The target is a DUF6891 domain-containing protein from Phycisphaerales, possibly just one domain of it: MTKDHTTMTTPTTNTTPRSTPRMTPDEVRDAIRAAFRNLRGRGYFCRMNFTCCSTCAWYEVPEGRAGKVVFYHRQDAQHLAEDGCCMLGWSGDGQEICEALREAGLKVEWNGSSDTRIQVASH

The starting design is a 69-residue minibinder: SEDDEDDEMVNEISRYARKYKRQKQQGQQGQQQQQQQQQMKAMIRLLLQLNLFDDFDPEEQEIIEEILA

The predicted pose of the binder on its target:
């Protein structure tokens, strides 16, 4: 994604104005928390700073809940604090998860594949 | 950071609540669980002061309320 001039860059030709303020890492974290609250109401097991890595996180998901999960682990939280972006491990309905994340004000990048994580960041 | 510590507390309480429910459904109670339960109650009360109760799903919220009763 290039961003120098007003050519075919997404911010200049899309719905979001260029002057929209960027979110701080704390604001991104708070938006994730709000989206997770929404998703918990839809039956998702949602956790922030959930264990040290993806392998341990999936092992710790409660029995019977693995079909509807969203989390980030502590290494992801470090990227969130440093860069304002975060990868999410997930299962369930990827479109539903992305919708909840966007409703909370996050920029969401996902290629539509169940085999890839979902990225959130400041818009 | 403080937010990371809050998240760790939520995760620890979640694990305890689910263990408590599983043990109750199996009819198993340990005598030494009383001390662990008192420590966990103190942590849950701190979590309530921090307004973090909404970080639990509805099932976990019901279990936490049962533990505090």
């Amino acid at each position: 994604m290039t961003k120098d001039h007003t050519t075919m860059t997404t911010p200049t030709t899309n719905t979001t104005p260029r002057s929209t303020p960027r979110m701080t890492p704390d604001e991104v974290r708070d938006a994730i928390r709000a989206a997770f609250r929404n998703l918990r109401g839809r039956g998702y097991f949602c956790r922030m700073n959930f264990t040290c890595c993806s392998t341990c996180a999936w092992y710790e998901v409660p029995e019977g809940r693995a079909g509807k999960v969203v989390f980030y682990h502590r290494q992801d939280a470090q990227h969130l604090a440093e860069d304002g972006c975060c990868m999410l491990g997930w299962s369930g309905d990827g479109q539903e998860i992305c919708e909840a994340l966007r409703e909370a004000g996050l920029k969401v990048e996902w290629n539509g594949s169940s085999d890839t994580r979902i990225q959130v960041a400041s818009h | 950071s403080e937010d990371d510590e809050d998240d760790e507390m939520v995760n620890e309480i979640s694990r305890y609540a689910r263990k408590y429910k599983r043990q109750k459904q199996q009819g198993q109670q340990g005598q030494q669980q009383q001390q662990q339960q008192q420590q966990m109650k103190a942590m849950i009360r701190l979590l309530l002061q921090l307004n973090l109760f909404d970080d639990f799903d509805p099932e976990e919220q019901e279990i936490i309320e049962e533990i505090l009763a």

The target site is rich in arginine. Its helices supply Arg29, Arg33, Arg40 and Arg74, a strand carries Phe45 and Arg47, and its loops offer Met48, Asn49, Pro62 and Arg65. The binder meets these with its first helix, a later loop and the start of its third helix. All structures and binding outcomes here are computed, and none has been measured.

What's the verdict on V10I, in the binder's first helix?

Result: Neutral, with predicted binding about the same. The binder's Val10 only grazes the target's Arg47, and isoleucine grazes both Arg47 and Arg33. The extra carbon seems to find little to grip, and valine stays.

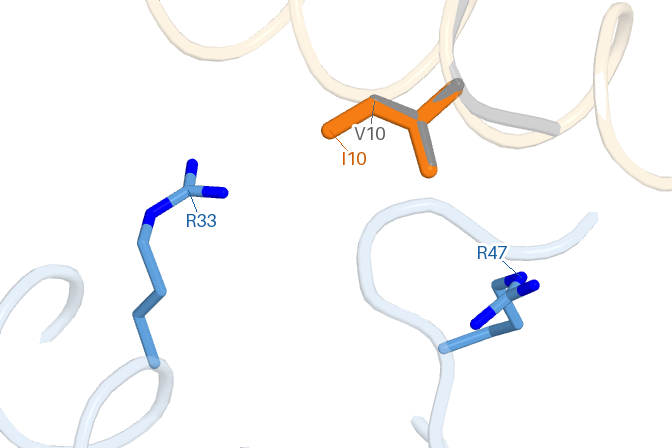
V10I near the target's Arg33 and Arg47, with the old side chain gray, the new one orange and target residues blue. Here and below, any dashes link polar atoms that lie close in one sampled model; the text follows the consensus of the predictions, so the two can differ.

Does E60K, in the binder's third helix, strengthen or weaken the complex?

Result: It weakens it greatly, by prediction. The binder's Glu60 forms a salt bridge with the target's Arg47. Lysine reverses the charge, probably turning attraction into repulsion, and the variant cannot be placed reliably on the target.

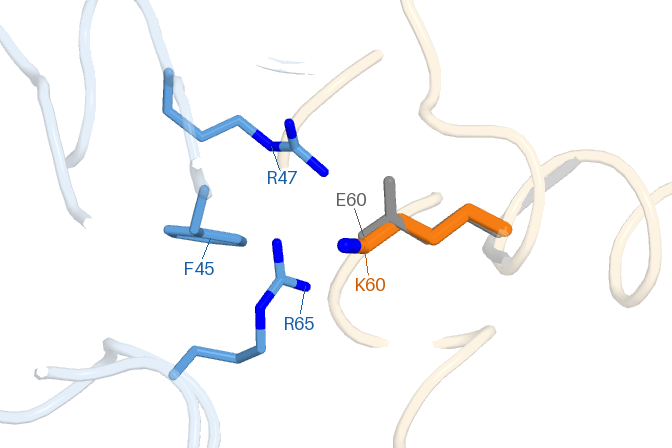
E60K, laid onto the earlier design's pose, with the target's Phe45, Arg47 and Arg65.

What would you expect if D7H were applied to the binder's first helix?

Result: Expect stronger binding. The binder's Asp7 rests against the target's Met48 and Asn49 and hydrogen-bonds to Asn49, while histidine keeps only the Met48 contact. However, the binder's Glu8 and the backbone of Asp4 now bond to Asn49, replacing Asp4's earlier bond, and the backbone of its Asn51 bonds to the target's Arg33. The gain may come from this rearrangement. D7H joins the best design so far.

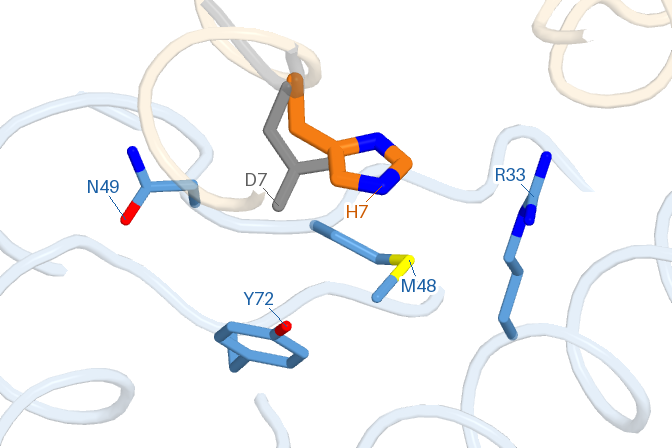
D7H with the target's Arg33, Met48, Asn49 and Tyr72.

Is the variant with S14F and N51M a poorer binder than the best design so far?

Result: Yes, it is predicted to be far poorer. Beforehand, the binder's Ser14 in the first helix hydrogen-bonds to the target's Arg47, and its loop residue Asn51 bonds through the backbone to Arg33. Afterwards, no dependable bound structure emerges. A phenyl ring might crowd Arg47, but either mutation could be responsible.

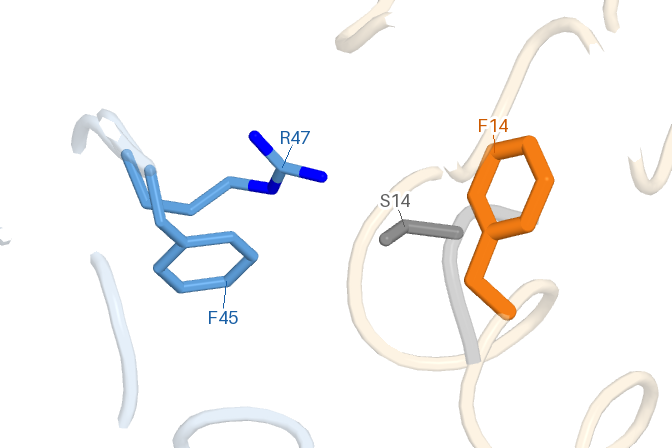
S14F with the target's Phe45 and Arg47.

Is D4Y, near the start of the binder's first helix, predicted to be an improvement?

Result: No, a large step backward. Tyrosine still touches the target's Asn49, but lacks the backbone hydrogen bond that Asp4 makes to it. The binder's Glu8 also loses its bond to Asn49, and Asn11 its bond to the backbone of the target's Met48. Swapping a small acid for a bulky ring appears to unsettle this polar network.

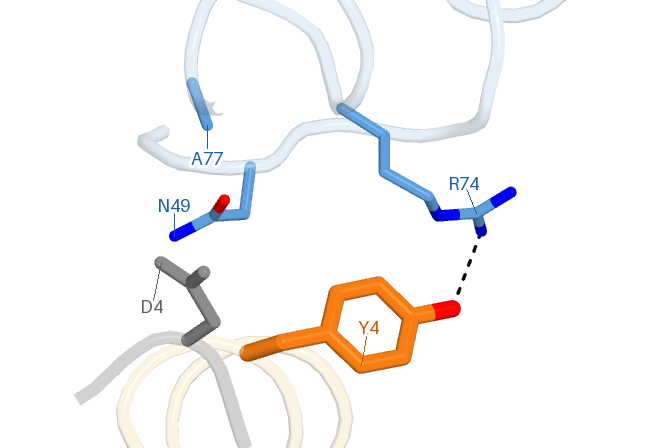
D4Y with the target's Asn49, Arg74 and Ala77.

What's the verdict on D57L, in the binder's loop?

Result: Unfavourable, with weaker predicted binding. The binder's Asp57 lies against the target's Arg40 and forms a salt bridge with Arg65. Leucine touches Phe45 and Arg65 but cannot pair with a charge, and the binder's Asn11 loses its hydrogen bond to the target's Arg47. The new nonpolar contact apparently does not repay these losses.

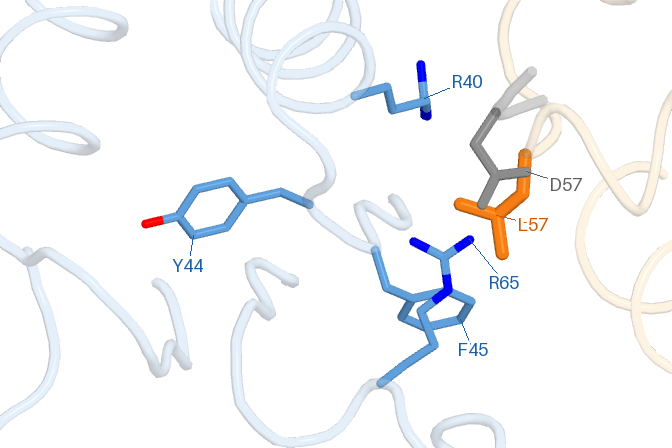
D57L with the target's Arg40, Tyr44, Phe45 and Arg65.

Does E8W, in the binder's first helix, strengthen or weaken the complex?

Result: It weakens the modelled complex. The binder's Glu8 hydrogen-bonds to the target's Asn49 and makes a salt bridge with Arg74. Tryptophan gives up both and merely brushes Asn49, so its large ring seems to offer little in exchange.

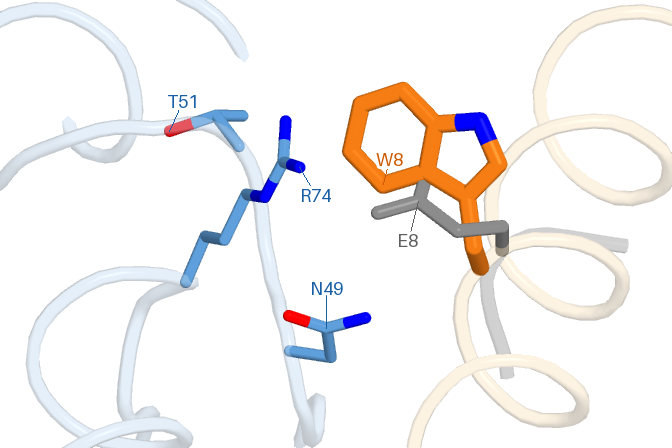
E8W with the target's Asn49, Thr51 and Arg74.

What would you expect from D4Y together with R18K, both in the binder's first helix?

Result: Expect much weaker binding. The binder's Asp4 contacts the target's Asn49, and its Arg18 leans on Pro62, close to the similarly charged Arg65. The variant's placement is too uncertain to read new contacts. D4Y alone already brings a large predicted loss, so this says little about lysine at position 18.

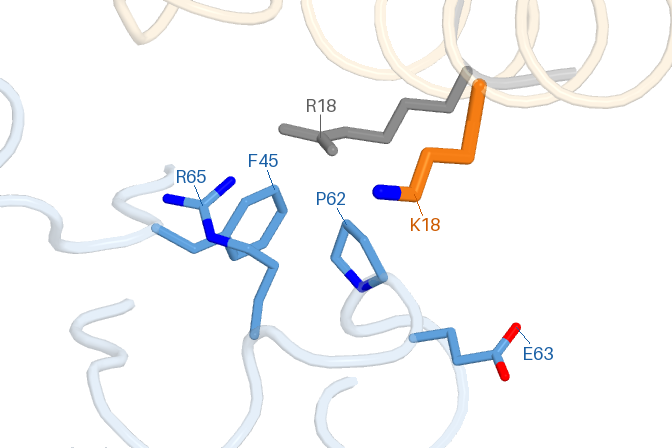
R18K with the target's Phe45, Pro62, Glu63 and Arg65.

Is the P58A variant a poorer binder than the best design so far?

Result: Yes, far poorer in the prediction. The binder's Pro58 has only a glancing contact with the target's Arg40, yet the alanine variant finds no convincing fit. The contacts do not explain this. Proline's rigid ring may help start the third helix and position the acidic residues on either side.

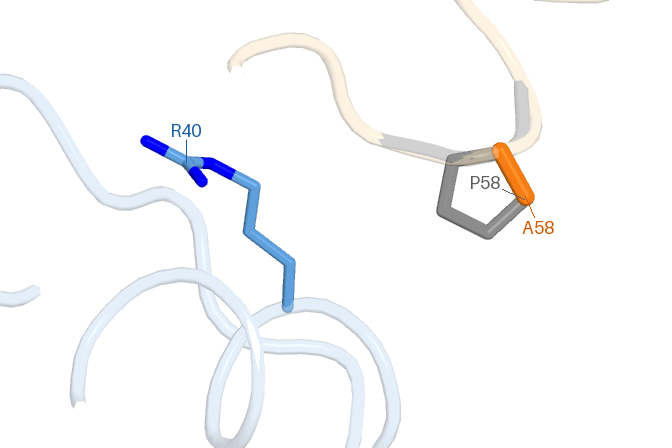
P58A, laid onto the earlier design's pose, with the target's Arg40.

Are D57P and E60D, in the binder's loop and third helix, together predicted to be an improvement?

Result: No, a major setback. The binder's Asp57 and Glu60 pair with the target's Arg65 and Arg47 respectively, and the variant yields no trustworthy complex. Proline removes one charge and restricts the backbone, while aspartate keeps the other but shortens its reach. Their effects cannot be separated here.

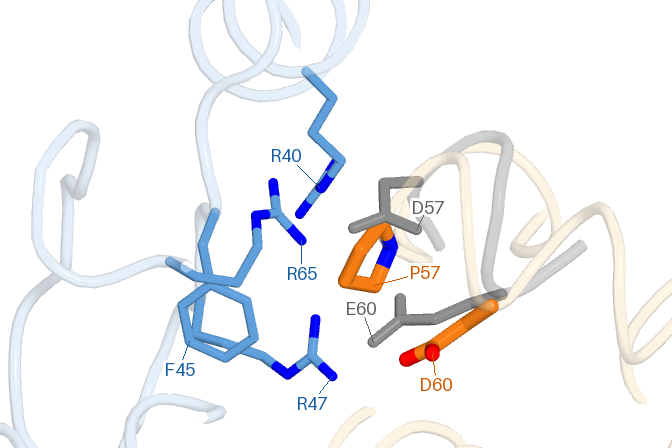
D57P and E60D with the target's Arg40, Phe45, Arg47 and Arg65.

What's the verdict on D3Q, near the start of the binder's first helix?

Result: Favourable, as predicted binding improves. The binder's Asp3 forms a salt bridge with the target's Arg29 but sits near the negative Asp26. Neutral glutamine stays against Arg29 and hydrogen-bonds to the target's Asp30 and the backbone of Asp26, while the binder's Asp4 takes over the salt bridge. Relief from repulsion probably helps. D3Q is carried forward alongside D7H.

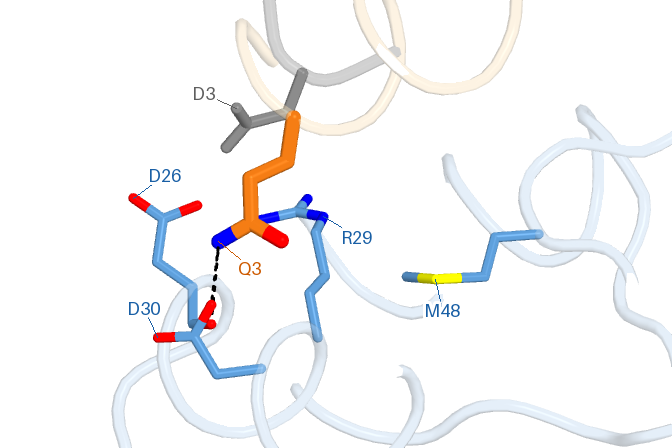
D3Q with the target's Asp26, Arg29, Asp30 and Met48.

Does R18N, further along that helix, strengthen or weaken the complex?

Result: It is predicted to weaken it. Asparagine keeps the binder's contact with the target's Pro62 and removes a positive charge from beside Arg65, which evidently is not enough. The shorter side chain may cover less surface. Elsewhere, the binder's Gln3 trades its bond to the target's Asp30 for one to Arg29, and Asp4 loses its salt bridge and backbone bond.

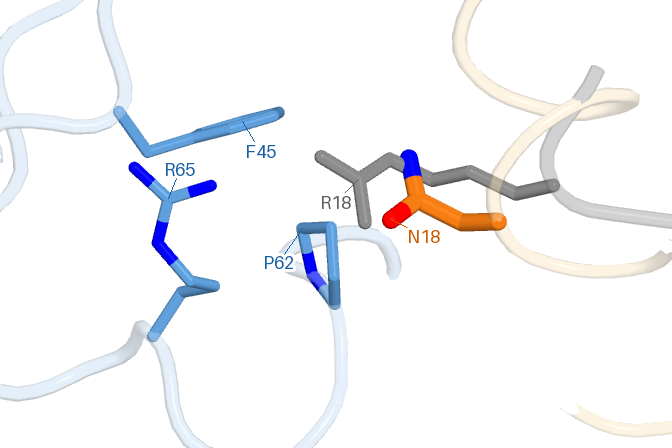
R18N with the target's Phe45, Pro62 and Arg65.

What would you expect if D4H were applied to the binder?

Result: Expect much weaker binding. Histidine keeps Asp4's backbone hydrogen bond to the target's Asn49, but loses the snug contact there and the salt bridge with Arg29. The binder's Gln3 also lets go of the target's Asp30. Taken with tyrosine, this suggests that position 4 suits a small acid better than a ring.

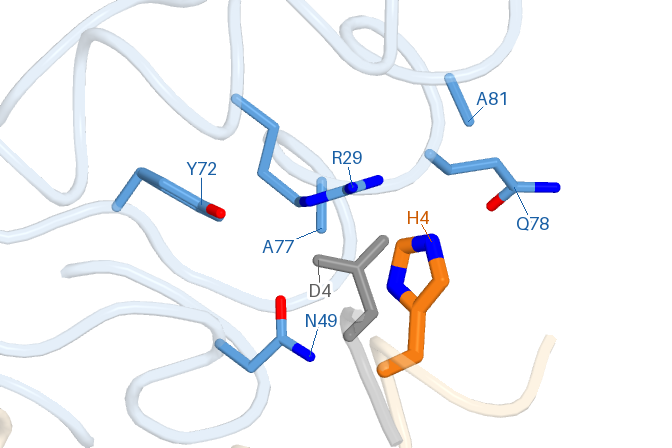
D4H with the target's Arg29, Asn49, Tyr72, Ala77, Gln78 and Ala81.

Is the R18W variant a poorer binder than the best design so far?

Result: No, it is predicted to be a better one. Where the binder's Arg18 touches the target's Pro62 and brings a like charge near Arg65, tryptophan lies against both. Aromatic rings generally sit well on proline and arginine. The binder's Gln3 and Asp4 shift just as they do with asparagine, so the broad ring is the likelier source of the gain. R18W is kept.

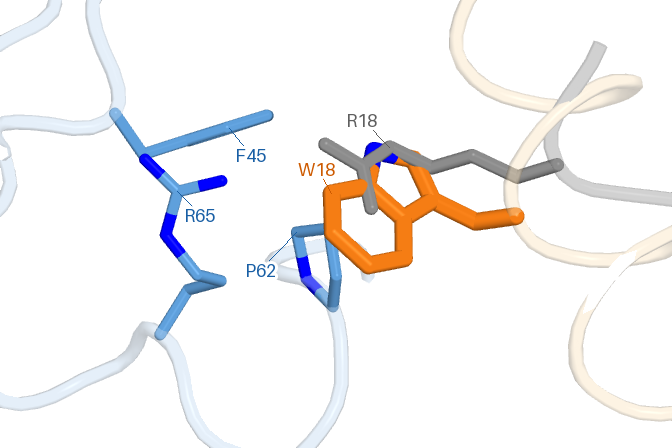
R18W with the target's Phe45, Pro62 and Arg65.

Are H7D and S14G, both in the binder's first helix, together predicted to be an improvement?

Result: Yes, an improvement. Like His7, the restored Asp7 touches the target's Met48 and Asn49, but it adds a hydrogen bond to Asn49 and a salt bridge with Arg33 that the starting design lacks. Gly14 gives up serine's hydrogen bond to the target's Arg47, and the binder's Val10 and Phe56 settle against that arginine, perhaps using the freed room. Neither mutation can take the credit alone, and the earlier gain from D7H suggests that position 7 depends on its surroundings. Both are kept.

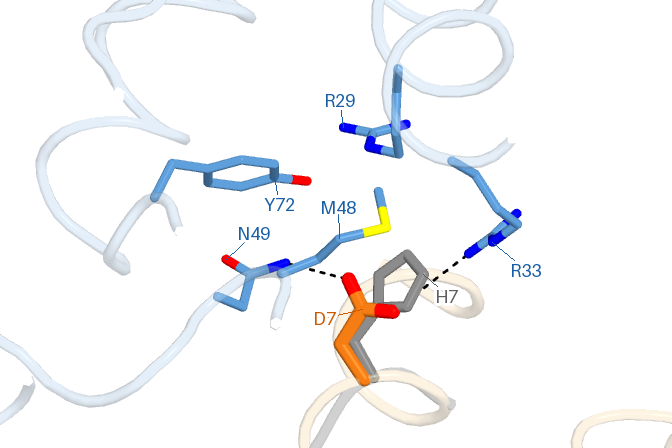
H7D with the target's Arg29, Arg33, Met48, Asn49 and Tyr72.

What's the verdict on the binder mutation G14E?

Result: Unfavourable, with weaker computed binding. Glycine hardly reaches the target's Arg47, whereas glutamate forms a salt bridge with it and touches Phe45. Yet the binder's Val10 and Phe56 lose their close contact with Arg47, and Asn11 loses its hydrogen bond to it. The new bridge seems to displace more than it adds, so glycine stays.

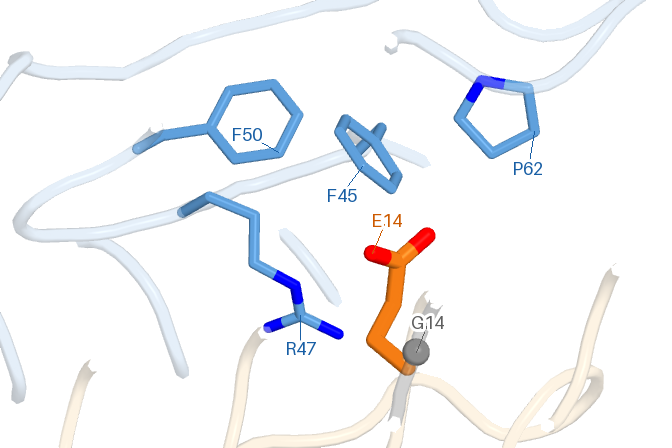
G14E with the target's Phe45, Arg47, Phe50 and Pro62.

The best design overall carries D3Q, S14G and R18W, with position 7 back at aspartate. It has a confidently modelled interface and is predicted to bind far better than the start.

Its sequence is: SEQDEDDEMVNEIGRYAWKYKRQKQQGQQGQQQQQQQQQMKAMIRLLLQLNLFDDFDPEEQEIIEEILA

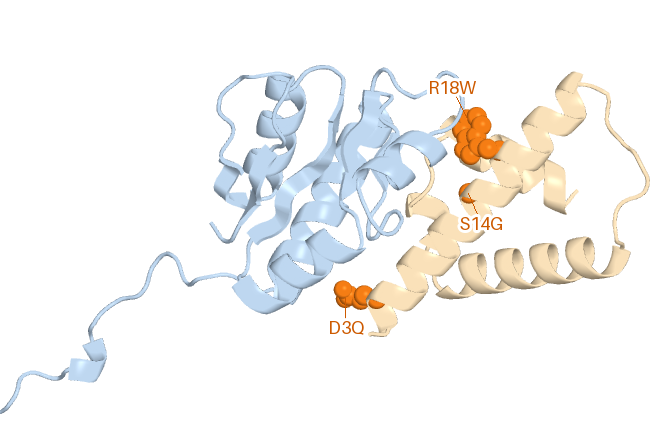
The whole final complex, with the target pale blue, the binder pale orange and the side chains that differ from the start as orange spheres.

For this target, the predictions favor acids placed to meet its arginines: the binder's Glu8 at Arg74, Asp57 at Arg65 and Glu60 at Arg47, with Asp7 and the unchanged Asp55 at Arg33. Around the target's Met48 and Asn49, they favor the polar network of the binder's Asp4, Asp7 and Asn11, although histidine can also serve at position 7.

Acid is not preferred everywhere. The predictions favor neutral glutamine at binder position 3, near the target's Asp26, and a broad aromatic ring at position 18, against Pro62 and Arg65. Position 14 seems best kept small, leaving the target's Arg47 room to meet the binder's Val10, Asn11 and Phe56, and position 58 does better with proline than alanine. On the binder, they argue against rings at position 4, nonpolar replacements for the acids at 8 and 57, a positive charge at 60, and a new salt bridge at 14 that costs the contacts around it.